# Tuning an antibody against a DUF433 protein

The target is a DUF433 domain-containing protein from Gloeobacterales: MTNGRTPTAYRHIELTEDGQAILADSQIKVKQLAAEHTAWGSGPEALVGAHHPLTLAQILSALAYYYDHKEQLDSEIQSDQERTDQQRALQQQQPSPALEKLRALKAAQSIGQTEL

The starting antibody Fv, numbered sequentially along its heavy chain (HC) and light chain (LC), is: VH: QVQLTESGPGLVAPSQSLSITCTVSGFSLTNYVLHWVRQPPGKGLEWLVVINLLGTNQYNSALKSRLSISKDNSKSQVFLKMNSLQTDDTAMYYCARALEMDYWGQGTTLTVSS VL: DIELTQSPATLSVTPGDSVSLSCRASQSVGKILHWYQQKSHESPRLLIKYGSKSVSGIPSRFSGSGSGTDFTLSINSVETEDFGMYFCQQYRNFIATFGGGTKLEIK

All structures and binding outcomes here are predictions from modeled complexes, not measurements.

## 1. HC L53V+L54G

What happens when two neighboring CDR-H2 leucines shrink?

Prediction: HC L53V+L54G is predicted to bind worse than the starting design, which remains the reference, the best design so far. HC V53 keeps the backbone hydrogen bond to target A39 but loses target W40, and HC G54 only grazes A39. The light chain also loses a hydrogen bond to target G49 and contact with A50. Reduced packing is a plausible cause.

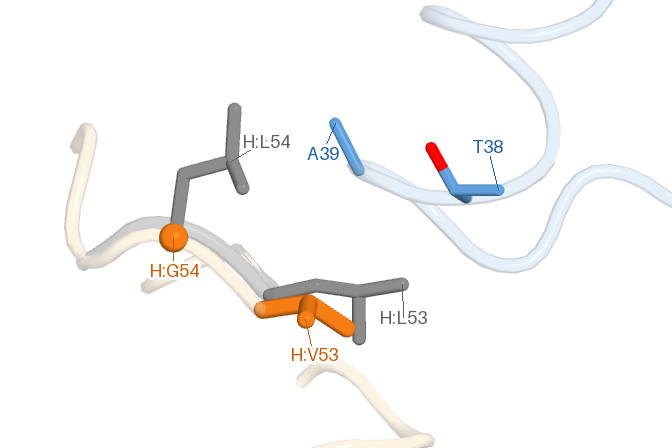
HC L53V+L54G is overlaid near target T38 and A39, with old side chains gray, new ones orange and target residues blue. Only one of the repeated predictions is pictured each time, with dashes for its possible hydrogen bonds; the discussion ignores those that don't recur across predictions.

## 2. HC L99F + LC F94T

Can CDR-H3 gain an aromatic ring while CDR-L3 gives one up?

Prediction: HC L99F + LC F94T is predicted to be severely damaging. Both original residues rest against target W40. The candidate cannot be placed reliably on the target, so disruption around that tryptophan is only an inference, and neither substitution can be singled out.

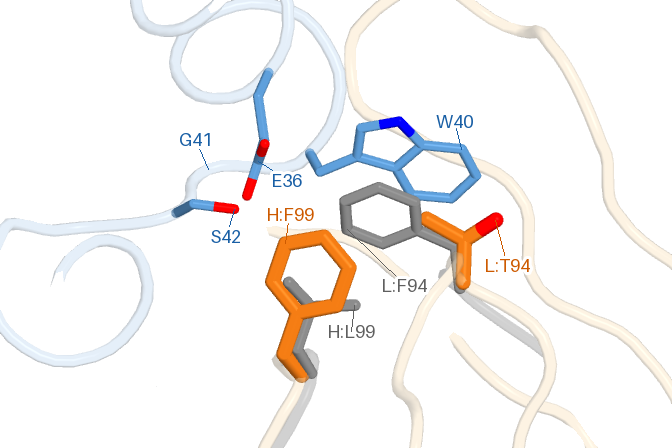
HC L99F + LC F94T is laid onto the reference pose beside target E36, W40, G41 and S42.

## 3. LC K31L

How does leucine compare with lysine in CDR-L1?

Prediction: LC K31L is predicted to be advantageous and becomes the reference. The backbone hydrogen bond to target G49 persists, and leucine adds packing against that residue. Glycine leaves an open patch on a helix, which a nonpolar side chain may cover well.

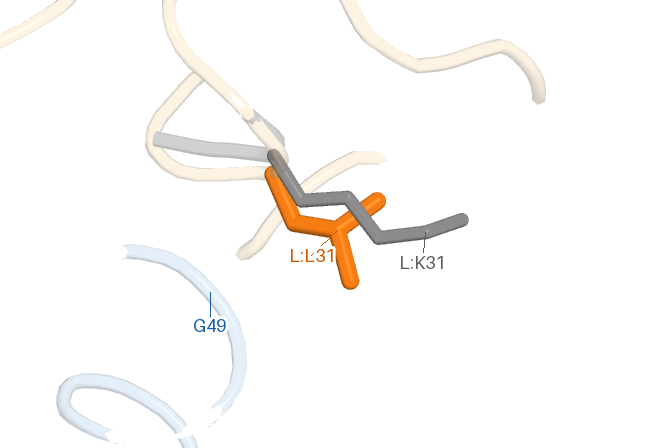
LC K31L is shown beside target G49.

## 4. HC L53G

Does a residue that hydrogen-bonds through its backbone need its side chain?

Prediction: With HC L53G, the candidate is predicted to bind far worse. The reference leucine both hydrogen-bonds to target A39 and lies against it, whereas glycine yields no dependable pose. Removing the side chain may cost packing and loosen CDR-H2.

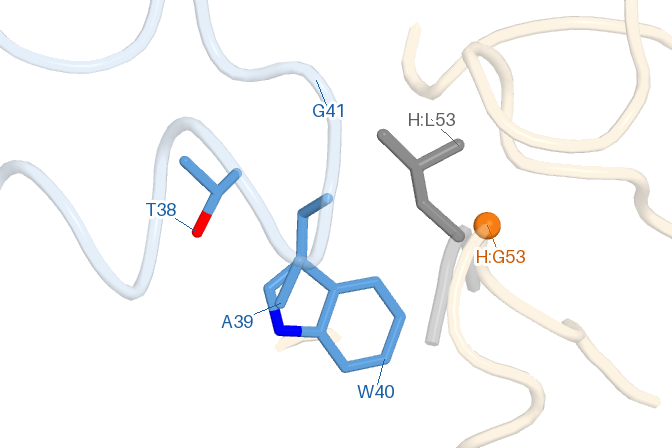
HC L53G is laid onto the reference pose near target T38, A39, W40 and G41.

## 5. LC K49R

What if one positive framework residue replaces another?

Prediction: LC K49R is predicted to be tolerated, with no clear gain, so the reference keeps lysine. The pose shifts, but either residue forms a salt bridge with target E45, suggesting that both supply the charge adequately.

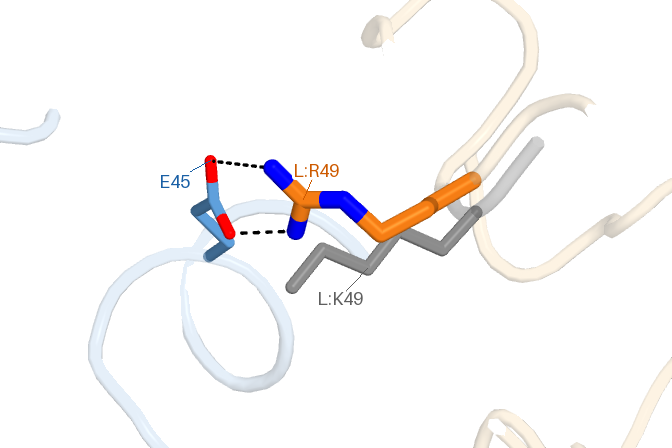
LC K49R appears with target E45.

## 6. LC F94Q

How does a polar amide fare in place of the CDR-L3 ring?

Prediction: LC F94Q is predicted to be damaging. Glutamine still meets target W40 in a shifted pose, but its flexible, polar side chain probably complements the indole less well than phenylalanine does.

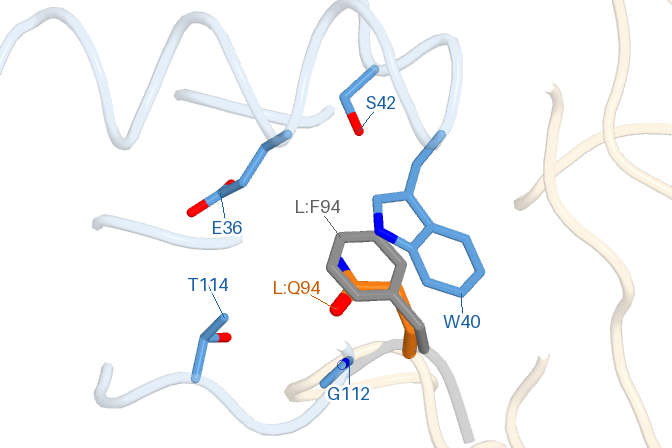
LC F94Q is shown with nearby target residues, including E36, W40 and S42.

## 7. LC F94V

What about a small hydrophobic residue there?

Prediction: LC F94V is predicted to bind worse. The pose moves and contact with target W40 survives. Since valine is nonpolar, polarity alone seems insufficient to explain this position's preference; size or shape may matter too.

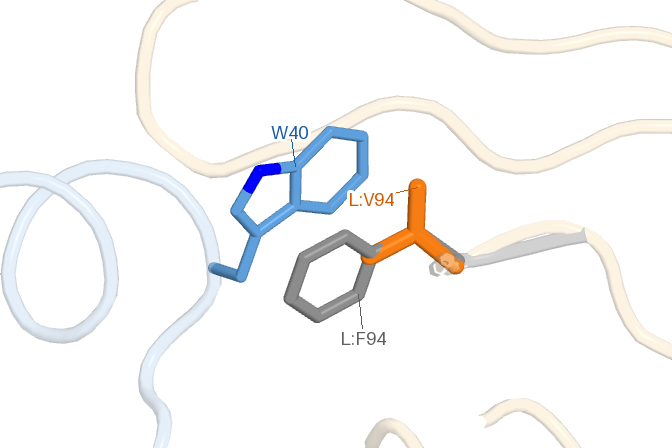
LC F94V is overlaid beside target W40.

## 8. LC G30K

What follows when a CDR-L1 glycine gains a long, charged side chain?

Prediction: LC G30K is predicted to bind better and joins LC K31L in the reference. Glycine only brushes target G49, while lysine reaches target A50 and H52 and hydrogen-bonds to the H52 backbone. In the adjusted pose, LC L31 also meets H52. Extending the interface onto this target loop may explain the gain.

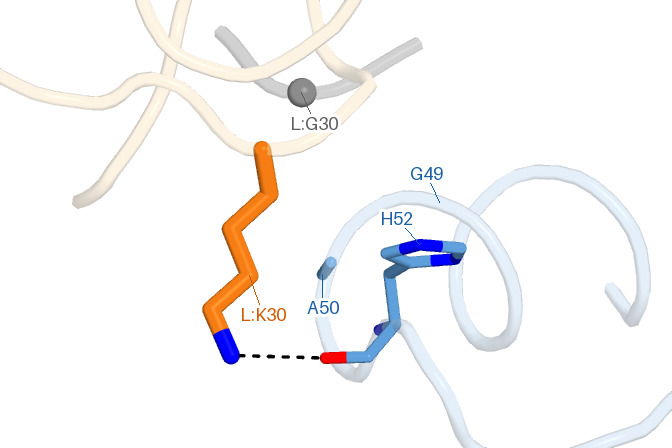
LC G30K appears with target G49, A50 and H52.

## 9. LC L31Y

Would an aromatic side chain suit the next position?

Prediction: LC L31Y is predicted to be damaging. Tyrosine preserves the backbone hydrogen bond to target G49 and the packing on G49 and H52. However, the pose shifts and HC L53 loses target G41, so accommodating the ring may disturb the fit elsewhere.

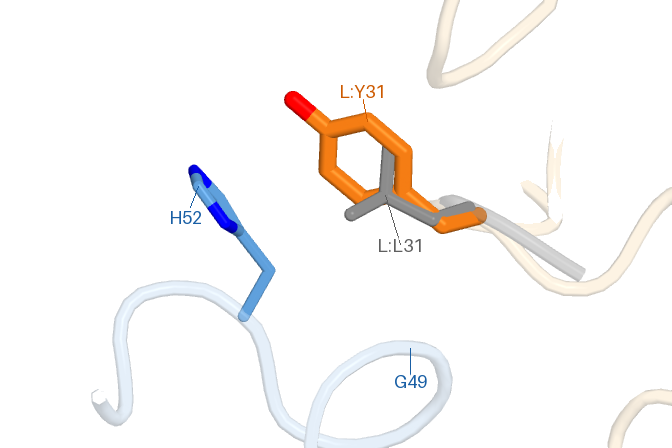
LC L31Y is shown beside target G49 and H52.

## 10. HC L99V

Can a shorter branched residue serve in CDR-H3?

Prediction: The HC L99V candidate is predicted to bind worse. Leucine sits against target W40, whereas valine, in a changed pose, only skims target W40, S42 and A46. It apparently lacks the reach to pack firmly.

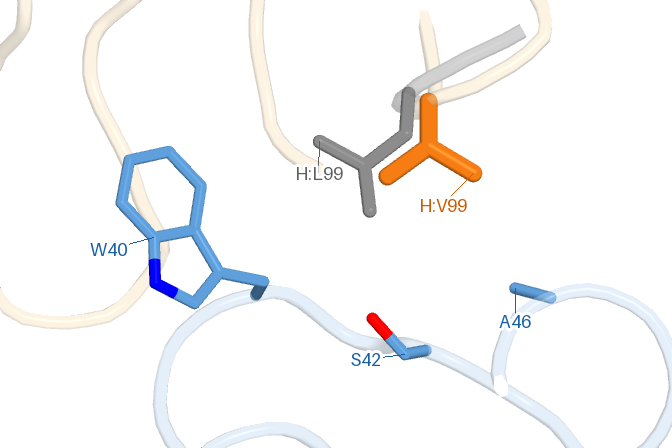
HC L99V appears with target W40, S42 and A46.

## 11. HC N57D

What does a negative charge do at this CDR-H2 position?

Prediction: HC N57D is predicted to be neutral, and the reference stands. Neither residue makes lasting contact with the target, which probably explains the indifference.

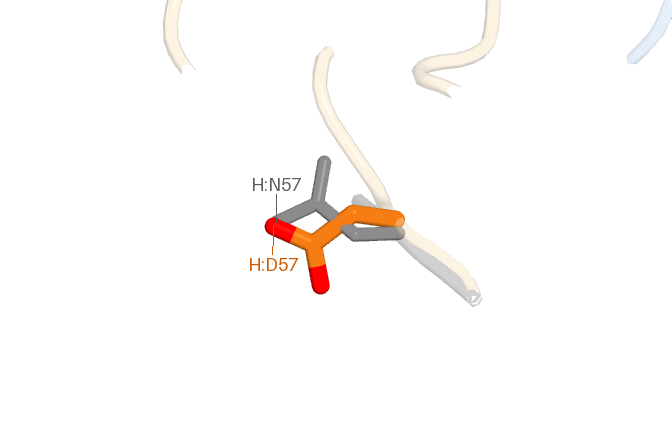
HC N57D is shown as an overlay, with no target residue close enough to draw.

## 12. HC L54R + LC I32A

How does an arginine in CDR-H2 combine with an alanine in CDR-L1?

Prediction: Together, HC L54R + LC I32A are predicted to be damaging. The pose shifts, and arginine keeps contact with target A39 while adding a hydrogen bond to T38. Alanine gives up isoleucine's packing on target G49 and A50, scarcely reaching G49. That loss may outweigh the new bond, although neither substitution is tested alone.

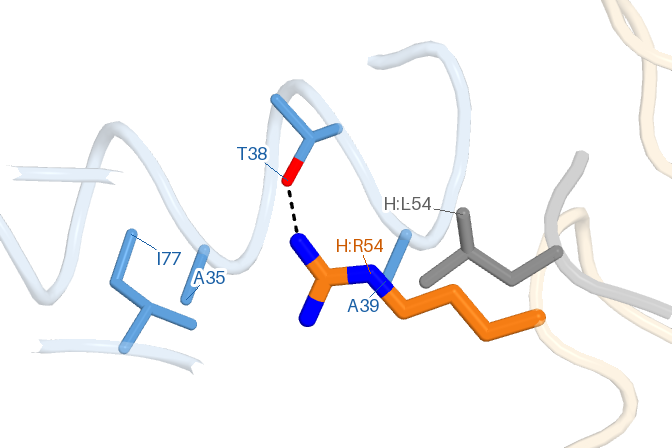
HC L54R is shown with target A35, T38, A39 and I77.

## 13. HC V33N

Does a hydrogen-bonding side chain suit CDR-H1?

Prediction: HC V33N is predicted to bind worse. Asparagine retains valine's contact with target W40 and adds a hydrogen bond to its backbone, so the contacts alone do not explain the result. Stripping water from the amide may cost more than the bond returns.

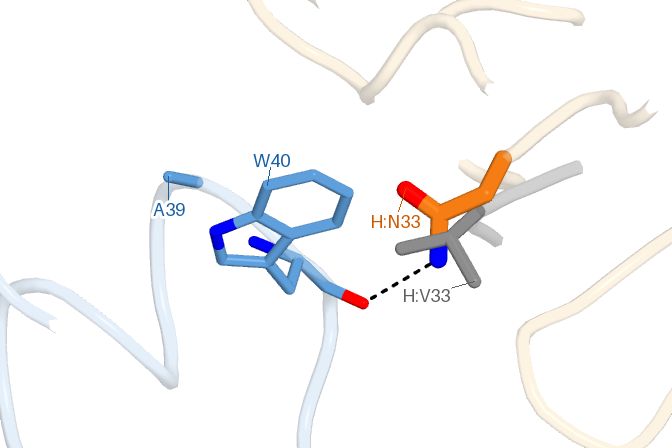
HC V33N appears beside target A39 and W40.

## 14. HC T56N

What comes of exchanging two polar residues in CDR-H2?

Prediction: HC T56N is predicted to be tolerated, about level with the reference, and is not carried forward. The pose moves, but neither threonine nor asparagine engages the target consistently.

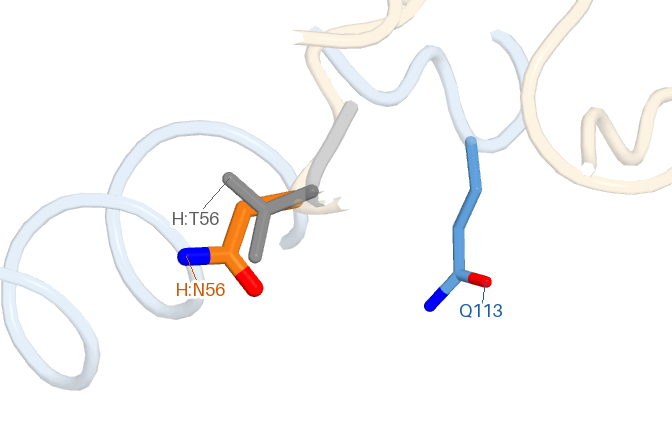
HC T56N is shown with target Q113.

## 15. LC F94L

Can leucine, larger than valine, stand in for the CDR-L3 phenylalanine?

Prediction: LC F94L is predicted to be damaging. Leucine still contacts target W40, but the pose changes and HC L53 loses target G41. With glutamine and valine also falling short, the broad aromatic face seems to be what suits this position.

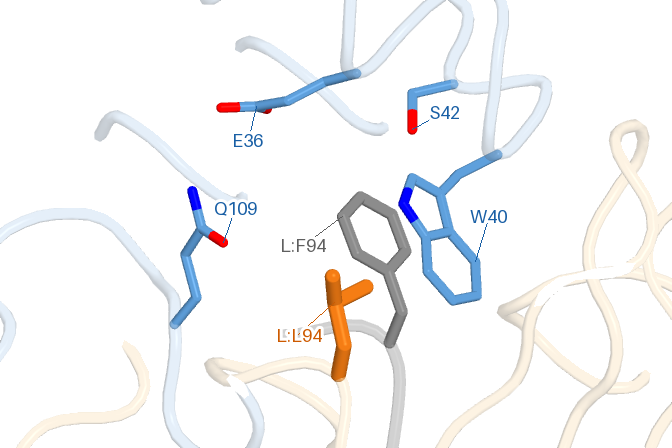
LC F94L appears with target E36, W40, S42 and Q109.

## 16. LC L31N

How does asparagine compare with the similarly sized leucine in CDR-L1?

Prediction: With LC L31N, binding is predicted to be worse. The backbone hydrogen bond and packing at target G49 remain, but contact with H52 disappears, and HC L53 parts from target G41 as the pose shifts. Leucine's advantage over lysine, tyrosine and asparagine suggests a preference for moderate, nonpolar bulk.

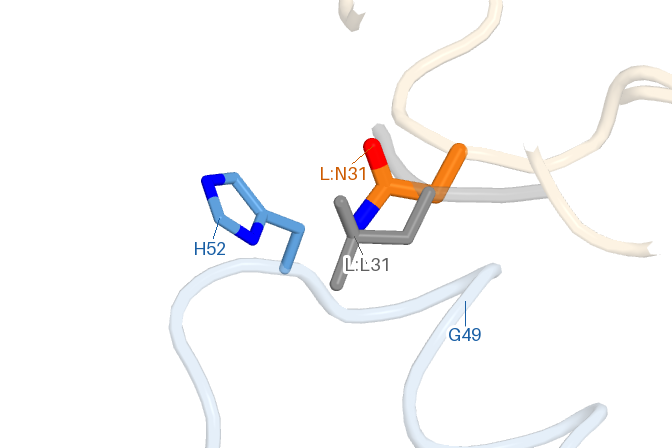
LC L31N is shown beside target G49 and H52.

## 17. LC I32L+K53L

What happens when CDR-L1 and CDR-L2 each receive a leucine?

Prediction: LC I32L+K53L is predicted to be advantageous and becomes the reference. LC L32 covers target G49 and A50, as isoleucine does. LC K53 pairs with target E45 in the starting design but has no stable contact by this stage, whereas leucine packs against E45. The pose shifts, and HC L99 gains target S42. The added packing may help, but the credit belongs to the pair.

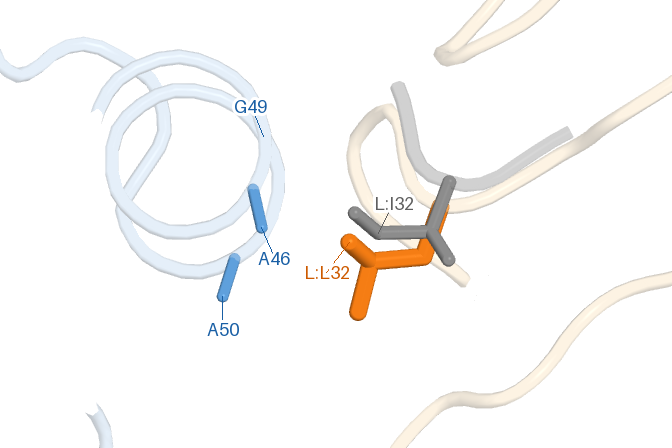
LC I32L appears with target A46, G49 and A50.

## What the target wants from a binder

The best design carries LC G30K+K31L+I32L+K53L. It is predicted to bind far better than the starting design, and its interface is modeled with confidence.

Its sequence is: VH: QVQLTESGPGLVAPSQSLSITCTVSGFSLTNYVLHWVRQPPGKGLEWLVVINLLGTNQYNSALKSRLSISKDNSKSQVFLKMNSLQTDDTAMYYCARALEMDYWGQGTTLTVSS VL: DIELTQSPATLSVTPGDSVSLSCRASQSVKLLLHWYQQKSHESPRLLIKYGSLSVSGIPSRFSGSGSGTDFTLSINSVETEDFGMYFCQQYRNFIATFGGGTKLEIK

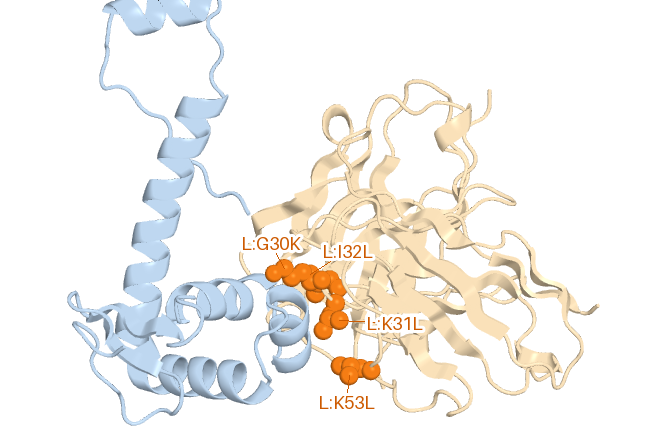
The final complex shows the target in pale blue and the binder in pale orange, with side chains that differ from the start as orange spheres.

The predictions favor a largely nonpolar enclosure for target W40, formed by HC V33, V50, N52, L53, Q58 and L99 together with LC F94. They prefer phenylalanine at LC 94, leucine's reach at HC 99 and valine over an amide at HC 33. HC L53 and L54 cover target A39, with L53 also supplying a backbone hydrogen bond.

Along target G49, A50 and H52, they favor medium-sized aliphatic residues at LC 31 and 32, with the backbone bond to G49 intact. Lysine is preferred to glycine at LC 30, although its contacts are not among the steady ones in the final model. Target E45 takes a positive partner at LC 49, either lysine or arginine, and packing from LC Y50 and L53.

The predictions discourage shrinking the hydrophobic contact residues or making them polar, even where a hydrogen bond is gained. The substitutions at HC 56 and 57, which lack steady target contact, offer no predicted benefit.